# Nanobody design review: lysozyme inhibitor LprI domain protein

The target is a lysozyme inhibitor LprI N-terminal domain-containing protein from Burkholderiaceae.

Target sequence: MAFSAVAHANDIACDAPATPAGRIICEHALFSMGYQRIYNDQQRLLQAGVISQADIDGFRARRDKCDTAACLDTVFSAWKQHLVDIGASKALRGKPTK

Starting nanobody, numbered sequentially along the chain: ELQLVESGGGLVQAGGSLTVSCAASGRTRNIWNQAWSRQAPGKERELVAGINRGGKAHYADTVKGRFTISRDNAKNTLYLQMNSLKPEDTAMYYCAAEVSESPGTGGIREYWGQGTQVTVSG

Structure prediction before any mutation:
């Protein structure tokens, strides 16, 4: 199967980032692609009822208080640990999508 | 639509070097970020190197100092130079690109190539 893009817009507008966190994510290729994975996983878990929109909104508020790469790394790592703590990481790995 | 095709993979002895390439065709004008990732059997895909529009490179700690990402905008080609290769570097290597589809909408589309196999033997 040839790779073709599946357009997955996320909440960050990289042509005019609204926050310092958004700018850092857009300018750092590994954060940009890493956040897209977090975003996609959040949408899957929301649709499955495992997390709520309030959980996502809280994550975004913590993300948007960051103005350094180190802060963002901490926030992303904490979210990933949260998914482990509630048992959601196994659900994501059990049904991988391309 | 953007197409990405990797090449240059192969079998290399531990301690050796290899360069993999990623040729981009189609809509190359709006490429924002580019990266290499890899996936070893039974492991999750991991991002190893990325380069932004301005040419600034970032690396995962596991490859820092050994791998170099670069690009040739005239040829629309992304490179990954891999030195001091270890058996742990054995993986399928994938090229990725983010394309800005519309200004001001957050419309980023992510494209991936088919991969090129790198095998490092001890």
């Amino acid at each position: 199967m040839a790779f073709s893009a599946v357009a997955h817009a996320n909440d960050i507008a990289c042509d005019a980032p609204a926050t310092p966190a958004g700018r850092i994510i857009c300018e750092h290729a590994l954060f940009s692609m890493g956040y897209q994975r977090i975003y996609n996983d959040q949408q899957r878990l929301l649709q499955a009822g495992v997390i709520s929109q309030a959980d996502i909104d809280g994550f975004r508020a913590r993300r948007d208080k960051c103005d350094t790469a180190a802060c963002l790394d901490t926030v992303f790592s904490a979210w990933k640990q949260h998914l482990v703590d509630i048992g959601a990481s196994k659900a994501l790995r059990g049904k991988p999508t391309k | 639509e953007l197409q990405l095709v990797e090449s240059g993979g192969g079998l290399v002895q531990a301690g050796g070097s290899l360069t993999v390439s990623c040729a981009a065709s189609g809509r190359t004008r709006n490429i924002w970020n580019q990266a290499w990732s890899r996936q070893a059997p039974g492991k999750e895909r991991e991002l190893v190197a990325g380069i932004n529009r301005g040419g600034k490179a970032h690396y995962a700690d596991t490859v820092k100092g050994r791998f170099t990402i670069s690009r040739d905008n005239a040829k629309n080609t992304l490179y990954l130079q891999m030195n001091s290769l270890k058996p742990e570097d054995t993986a399928m290597y994938y090229c990725a690109a983010e394309v800005s589809e519309s200004p001001g909408t957050g419309g980023i589309r992510e494209y991936w190539g088919q991969g090129t196999q790198v095998t490092v033997s001890g």

All structures here are computed, and each change in binding reflects how a structure prediction model scores the interface, with nothing measured.

## R109Y and E110D

The first candidate alters neighbours in the binder's CDR3 loop: Arg109 rests against target Ala7, while Glu110 grazes target Ala5, Val6 and Met33. It scores far below the starting design, which remains the template, the best design so far. The model cannot place the candidate reliably, and the effect of the new ring cannot be separated from that of the shorter acid.

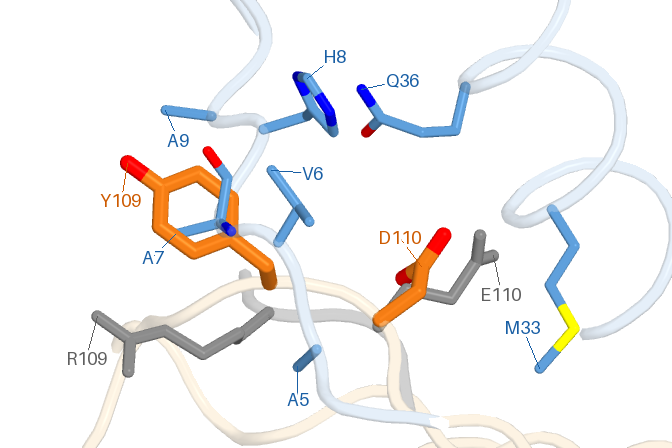
R109Y and E110D overlaid on the template's pose near target Ala5 to Ala9, Met33 and Gln36, with old side chains gray, new ones orange and target residues blue. The close-ups each come from a single predicted structure, whose polar contacts are dashed; a bond that most other predictions lack is treated as absent in the text.

## I51V and R109Y

Here the replacement of Arg109, beside target Ala7, is paired with a trim of CDR2 Ile51, which brushes target Ala29. This candidate ranks far lower than the template and has no dependable binding geometry. Tyr109 is a suspect because both candidates so far share it, but neither tests it alone.

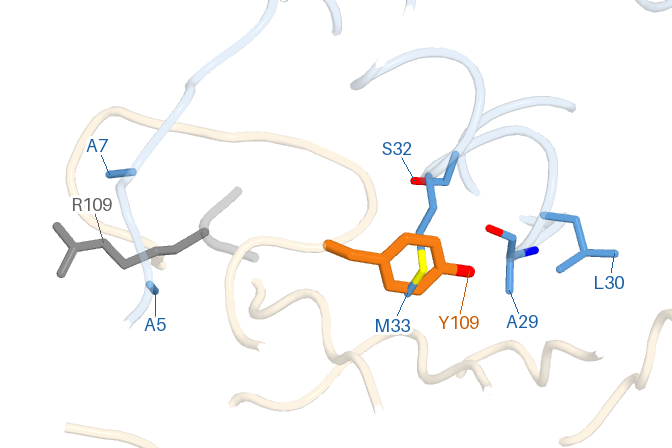
R109Y overlaid on the template's pose, with target Ala5, Ala7, Ala29, Leu30, Ser32 and Met33.

## G104Y and E110D

In CDR3, Gly104 hydrogen bonds through its backbone to target Asp15, and Glu110 lies at the edge of target Met33. Substituting both is predicted to diminish binding sharply. No convincing complex emerges, and either the added bulk or the shortened acid could be responsible.

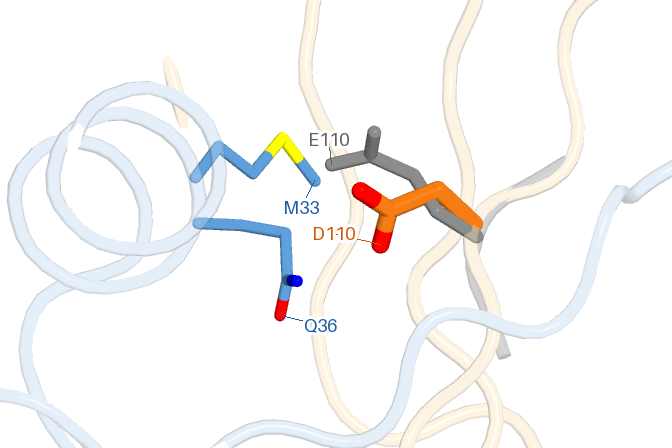
E110D from this pair, overlaid on the template's pose near target Met33 and Gln36.

## E110D

On its own, this substitution keeps the charge of binder Glu110 and removes one methylene from a side chain that only skims target Ala5, Val6 and Met33. The result is far inferior by the score, with no trustworthy pose. Such light contacts do not explain the loss, though glutamate's reach or its effect on loop shape may matter. E110D could account for both earlier pairs containing it, without clearing its partners.

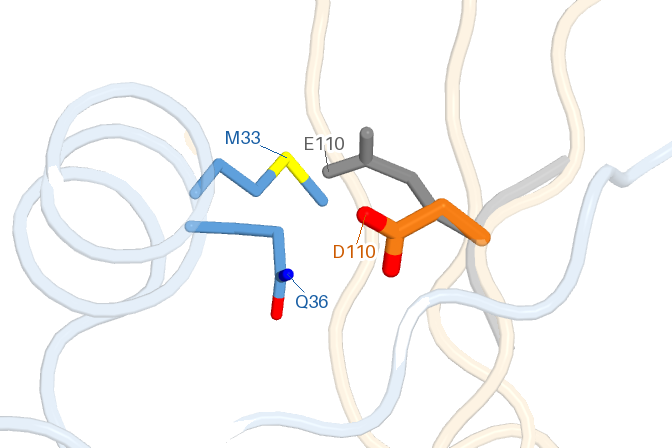
E110D alone, overlaid on the template's pose beside target Met33 and Gln36.

## G104S

A small polar side chain is added to binder Gly104, whose backbone bonds to target Asp15. The candidate scores about level with the template and is not carried forward. Ser104 has no lasting target contact, while binder Trp112 now leans on target Ala5. The Asp15 bond seems dispensable, or the new packing offsets its loss.

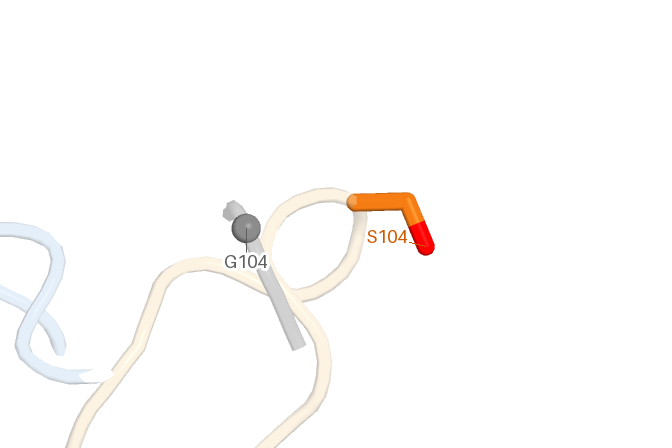
G104S with the template overlaid on the new pose and no target residue close enough to draw.

## A96Y

Binder Ala96, at the base of CDR3, sets its methyl group against Met33 on a target helix. With tyrosine there, the design ranks far lower, and the model finds no reliable docking. A large ring probably cannot fit where alanine leaves room for the methionine.

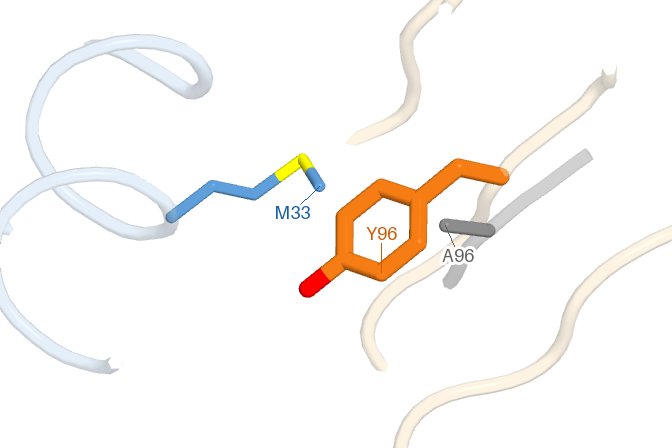
A96Y beside target Met33.

## G50V and Y111D

CDR2 Gly50 lightly contacts target Ala29 and Leu30, and CDR3 Tyr111 lies against target Ala5. The double substitution scores far below the template, leaving the pose uncertain. Branched valine might crowd the helix, or aspartate might be a poor partner for a nonpolar alanine, but neither effect is isolated.

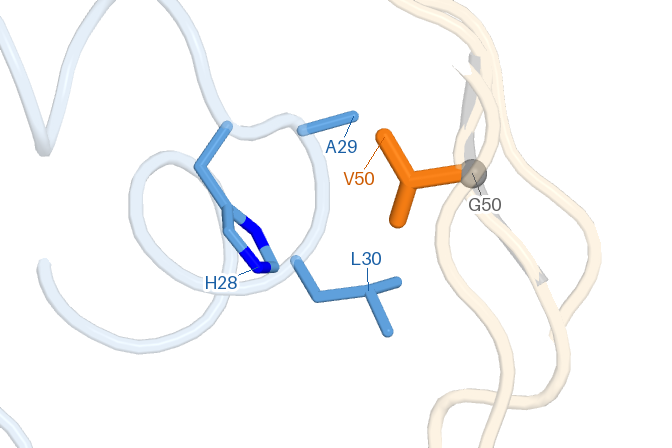
G50V overlaid on the template's pose near target His28, Ala29 and Leu30.

## G106D and R109K

Both substitutions fall in CDR3, where Gly106 grazes target Asn10, Ile12 and Ala13, and Arg109 meets target Ala7. Predicted binding drops steeply, and no credible pose remains. Aspartate may restrict a turn that needs glycine, while lysine keeps arginine's charge but lacks its flat guanidinium group. Either could matter.

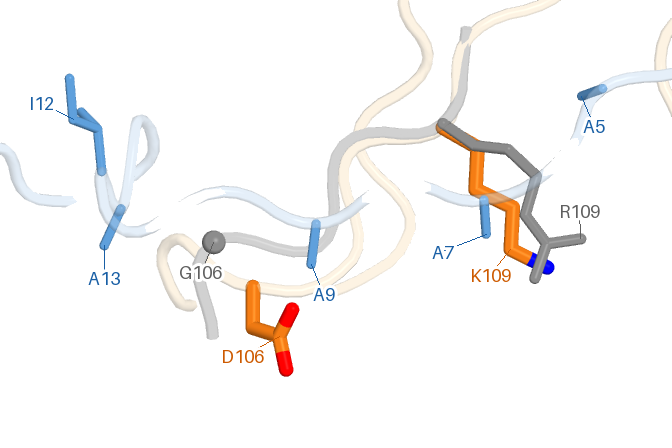
G106D and R109K overlaid on the template's pose, with target Ala5, Ala7, Ala9, Ile12 and Ala13.

## H58Y

His58 in CDR2 nestles against target His28 and Leu30. Exchanging it for tyrosine gives a candidate that is far inferior by the score and cannot be docked with confidence. The longer aromatic side chain may exceed the space at the start of the target helix.

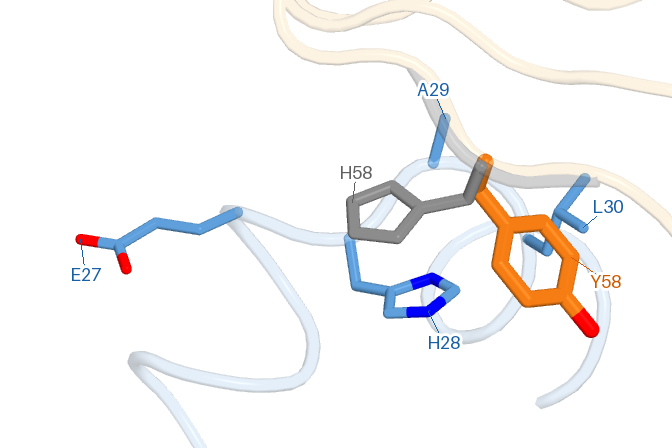
H58Y overlaid on the template's pose beside target Glu27 to Leu30.

## G104Y

Tyrosine now replaces binder Gly104, the backbone partner of target Asp15, with no accompanying change. The candidate ranks far below the template and lacks a well-defined pose. Serine gives up the Asp15 bond with little effect, so the ring's bulk is a likelier cause than the loss of glycine itself.

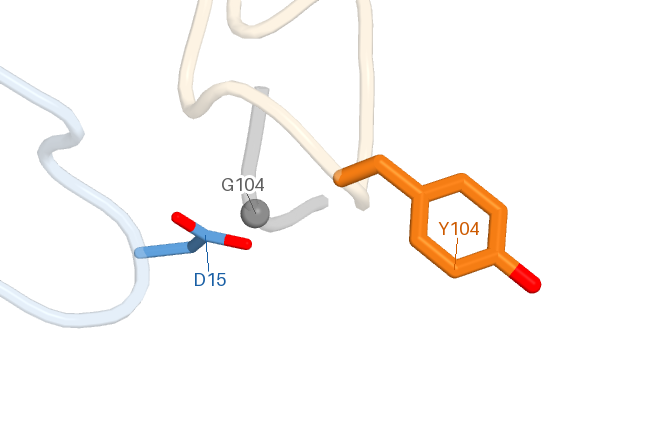
G104Y overlaid on the template's pose near target Asp15.

## H58N

This substitution puts a smaller amide in place of the binder His58 ring that touches target His28 and Leu30. The score is essentially unchanged, and the template stays. Asn58 retains that packing and hydrogen bonds to target His28, while binder Asn33 loses its bond to the backbone of target Cys26. Gain and loss may cancel, and a ring appears unnecessary here.

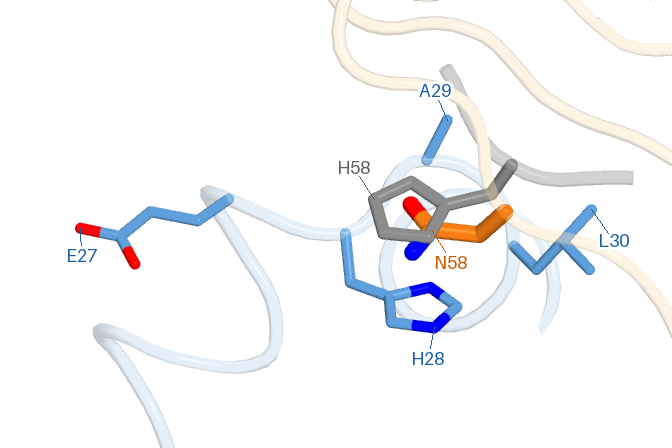
H58N with target Glu27, His28, Ala29 and Leu30.

## R109W

Binder Arg109, which lies along target Ala7, becomes tryptophan. The change is predicted to diminish binding greatly, and the model settles on no reliable arrangement. A rigid, uncharged ring seems a poor substitute for the flexible, charged arginine. That fits the Tyr109 candidates, although they and the Lys109 candidate each carry another substitution.

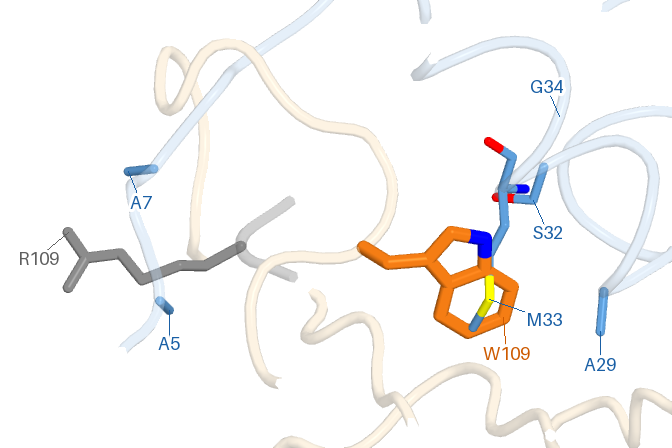
R109W overlaid on the template's pose, with target Ala5, Ala7, Ala29 and Ser32 to Gly34.

## P103L and G104M

In CDR3, Pro103 just reaches target Asp15, and Gly104 bonds to it. With larger hydrophobic residues at both positions, the candidate scores below the template. Neither new residue holds a target contact, and the bond from binder Asn33 to the backbone of target Cys26 disappears. Removing both proline and glycine may alter the turn without adding useful packing.

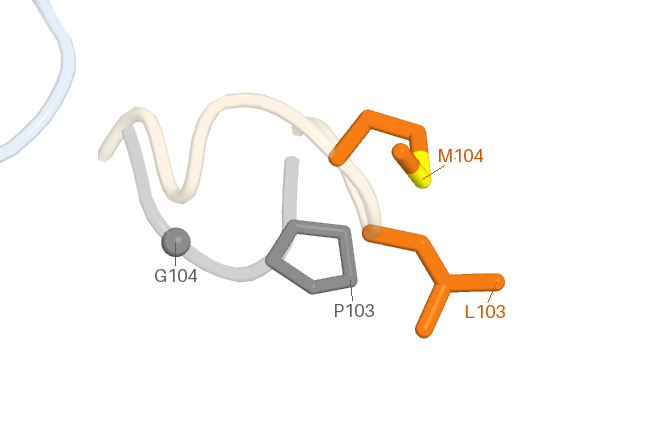
P103L and G104M with the template overlaid on the new pose and no target residue near enough to show.

## W32T and Q34L

CDR1 Trp32 presses on target Cys14, while nearby Gln34 has only glancing contact with target Ala29 and Met33. The candidate ranks lower than the template, and its placement is unreliable. Loss of the broad indole surface, loss of the polar amide, or both may disturb CDR1.

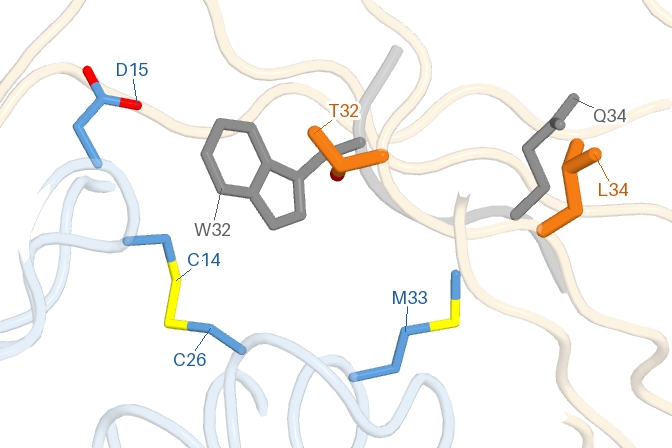
W32T and Q34L with target Cys14, Asp15, Cys26 and Met33.

## N33A

Binder Asn33 in CDR1 hydrogen bonds to the backbone of target Cys26 and sits against target Ala29. Cutting it back to alanine leaves the design far inferior by the score, without a convincing pose. H58N loses the Cys26 bond at no clear cost, so asparagine's packing or its broader polar role probably matters beyond that bond.

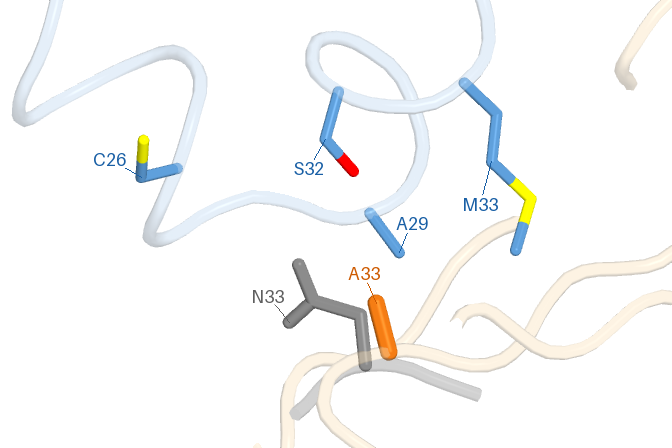
N33A with target Cys26, Ala29, Ser32 and Met33.

## G104Q

A long, flexible polar side chain is introduced at binder Gly104, next to target Asp15. This candidate ranks alongside the template and is not adopted. Like serine, Gln104 makes no persistent target contact. The position apparently accommodates polar side chains of different lengths without profiting from them.

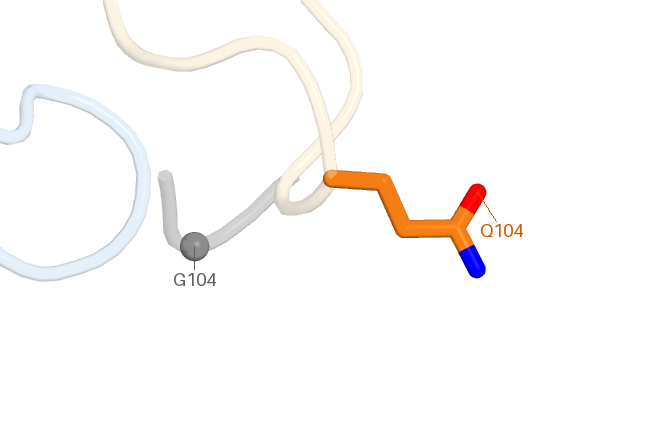
G104Q with the template overlaid on the new pose and no target residue within drawing range.

## G54R and H58D

These substitutions add opposite charges to CDR2, where Gly54 has no regular target contact and His58 rests on target His28 and Leu30. Together they are predicted to boost binding, and the candidate becomes the template.

Asp58 keeps the packing on His28 and Leu30 and adds a hydrogen bond to the Leu30 backbone. Arg54 finds no consistent partner. The pose also shifts, bringing binder Leu4 against target Ala2, binder Asn33 against target Met33, and binder Arg109 against target Ser4. In exchange, binder Trp32 leaves target Cys14, binder Ala96 leaves target Met33, and the Asn33 bond to target Cys26 is lost.

A short carboxylate suits the exposed backbone NH groups at the start of a helix, which could explain why asparagine is merely tolerated and tyrosine is disfavored. Neither substitution is tested alone, however, so the credit belongs to the pair.

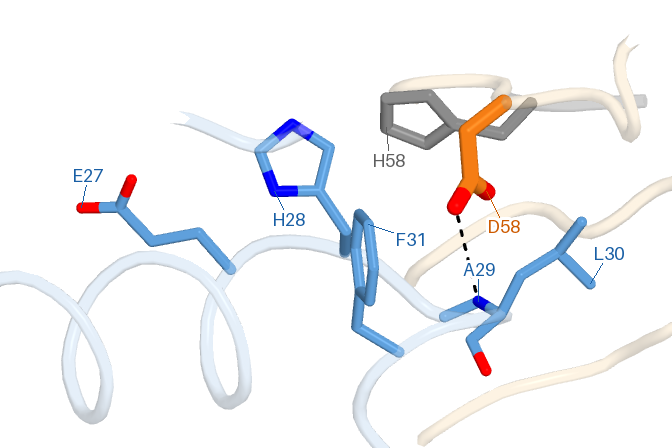
H58D with target Glu27, His28, Ala29, Leu30 and Phe31.

## S100R

On the template carrying G54R and H58D, CDR3 Ser100 makes no sustained contact with the target. Arginine at this position scores above that template and is kept.

Arg100 hydrogen bonds to target Ser32. Further along the loop, binder Pro103 forms backbone-to-backbone hydrogen bonds with target Cys14 and Asp15 and settles against Asp15, while binder Arg109 releases target Ser4. Arginine probably spans a gap that serine cannot, and anchoring the loop to the helix may help align its backbone with the target.

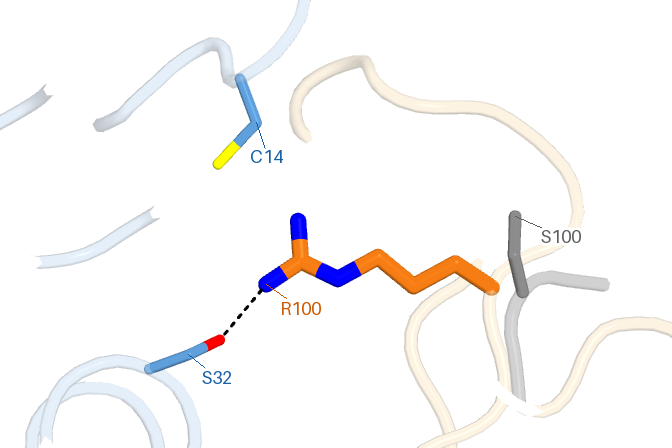
S100R with target Cys14 and Ser32.

## The design with G54R, H58D and S100R

The best design carries these three substitutions, ranks far higher than the starting nanobody and has a confidently predicted interface.

Final sequence: ELQLVESGGGLVQAGGSLTVSCAASGRTRNIWNQAWSRQAPGKERELVAGINRRGKADYADTVKGRFTISRDNAKNTLYLQMNSLKPEDTAMYYCAAEVRESPGTGGIREYWGQGTQVTVSG

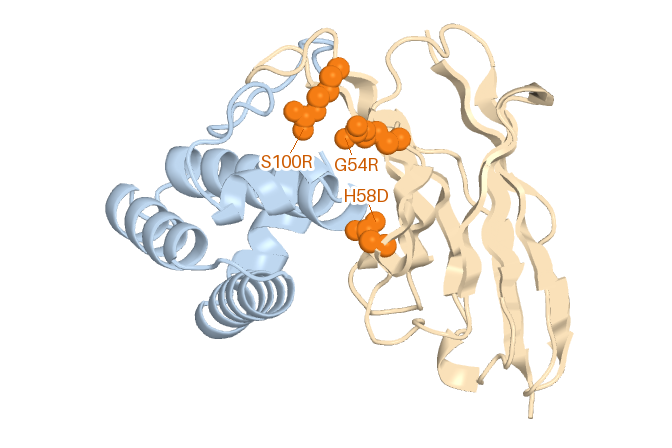
The whole final complex, with the target pale blue, the binder pale orange and the side chains of G54R, H58D and S100R as orange spheres.

## What the predictions favor against this target

The predictions favor nonpolar packing on the target helix, surrounded by polar anchors. Binder Asn33, Ala35, Leu47, Glu98 and Glu110 gather around target Met33, with Leu47 also covering target Leu30 and Asn33 covering target Ala29. Binder Asn33, Glu98 and the long Arg100 all hydrogen bond to target Ser32.

At the start of that helix, the favored residue at binder position 58 is compact and polar, with aspartate alongside Arg54 ranking highest. Binder Asn52 bonds to the backbone of target Glu27, and binder Lys56 bonds to target His28. Framework Glu44 forms a salt bridge with target Arg37, in place of its starting partner Arg93. Framework Asp61 lies near target Asp73, a possible repulsion that remains untested.

CDR3 holds the target's N-terminal loop largely through backbone pairing: binder Pro103 with target Cys14 and Asp15, binder Thr105 with target Asn10, and binder Gly107 and Ile108 with target His8. Binder Arg109 adds a bond to the backbone of target Ala5 and contact with target Ala7. Preserving the shape of CDR3 therefore looks important.

On the binder, the predictions argue most directly against tyrosine at 58, 96 or 104, tryptophan at 109, and shortening Asn33 to alanine or Glu110 to aspartate. The unfavorable substitutions at 32, 34, 50, 51, 103, 106 and 111 occur only in pairs, so their individual effects remain open.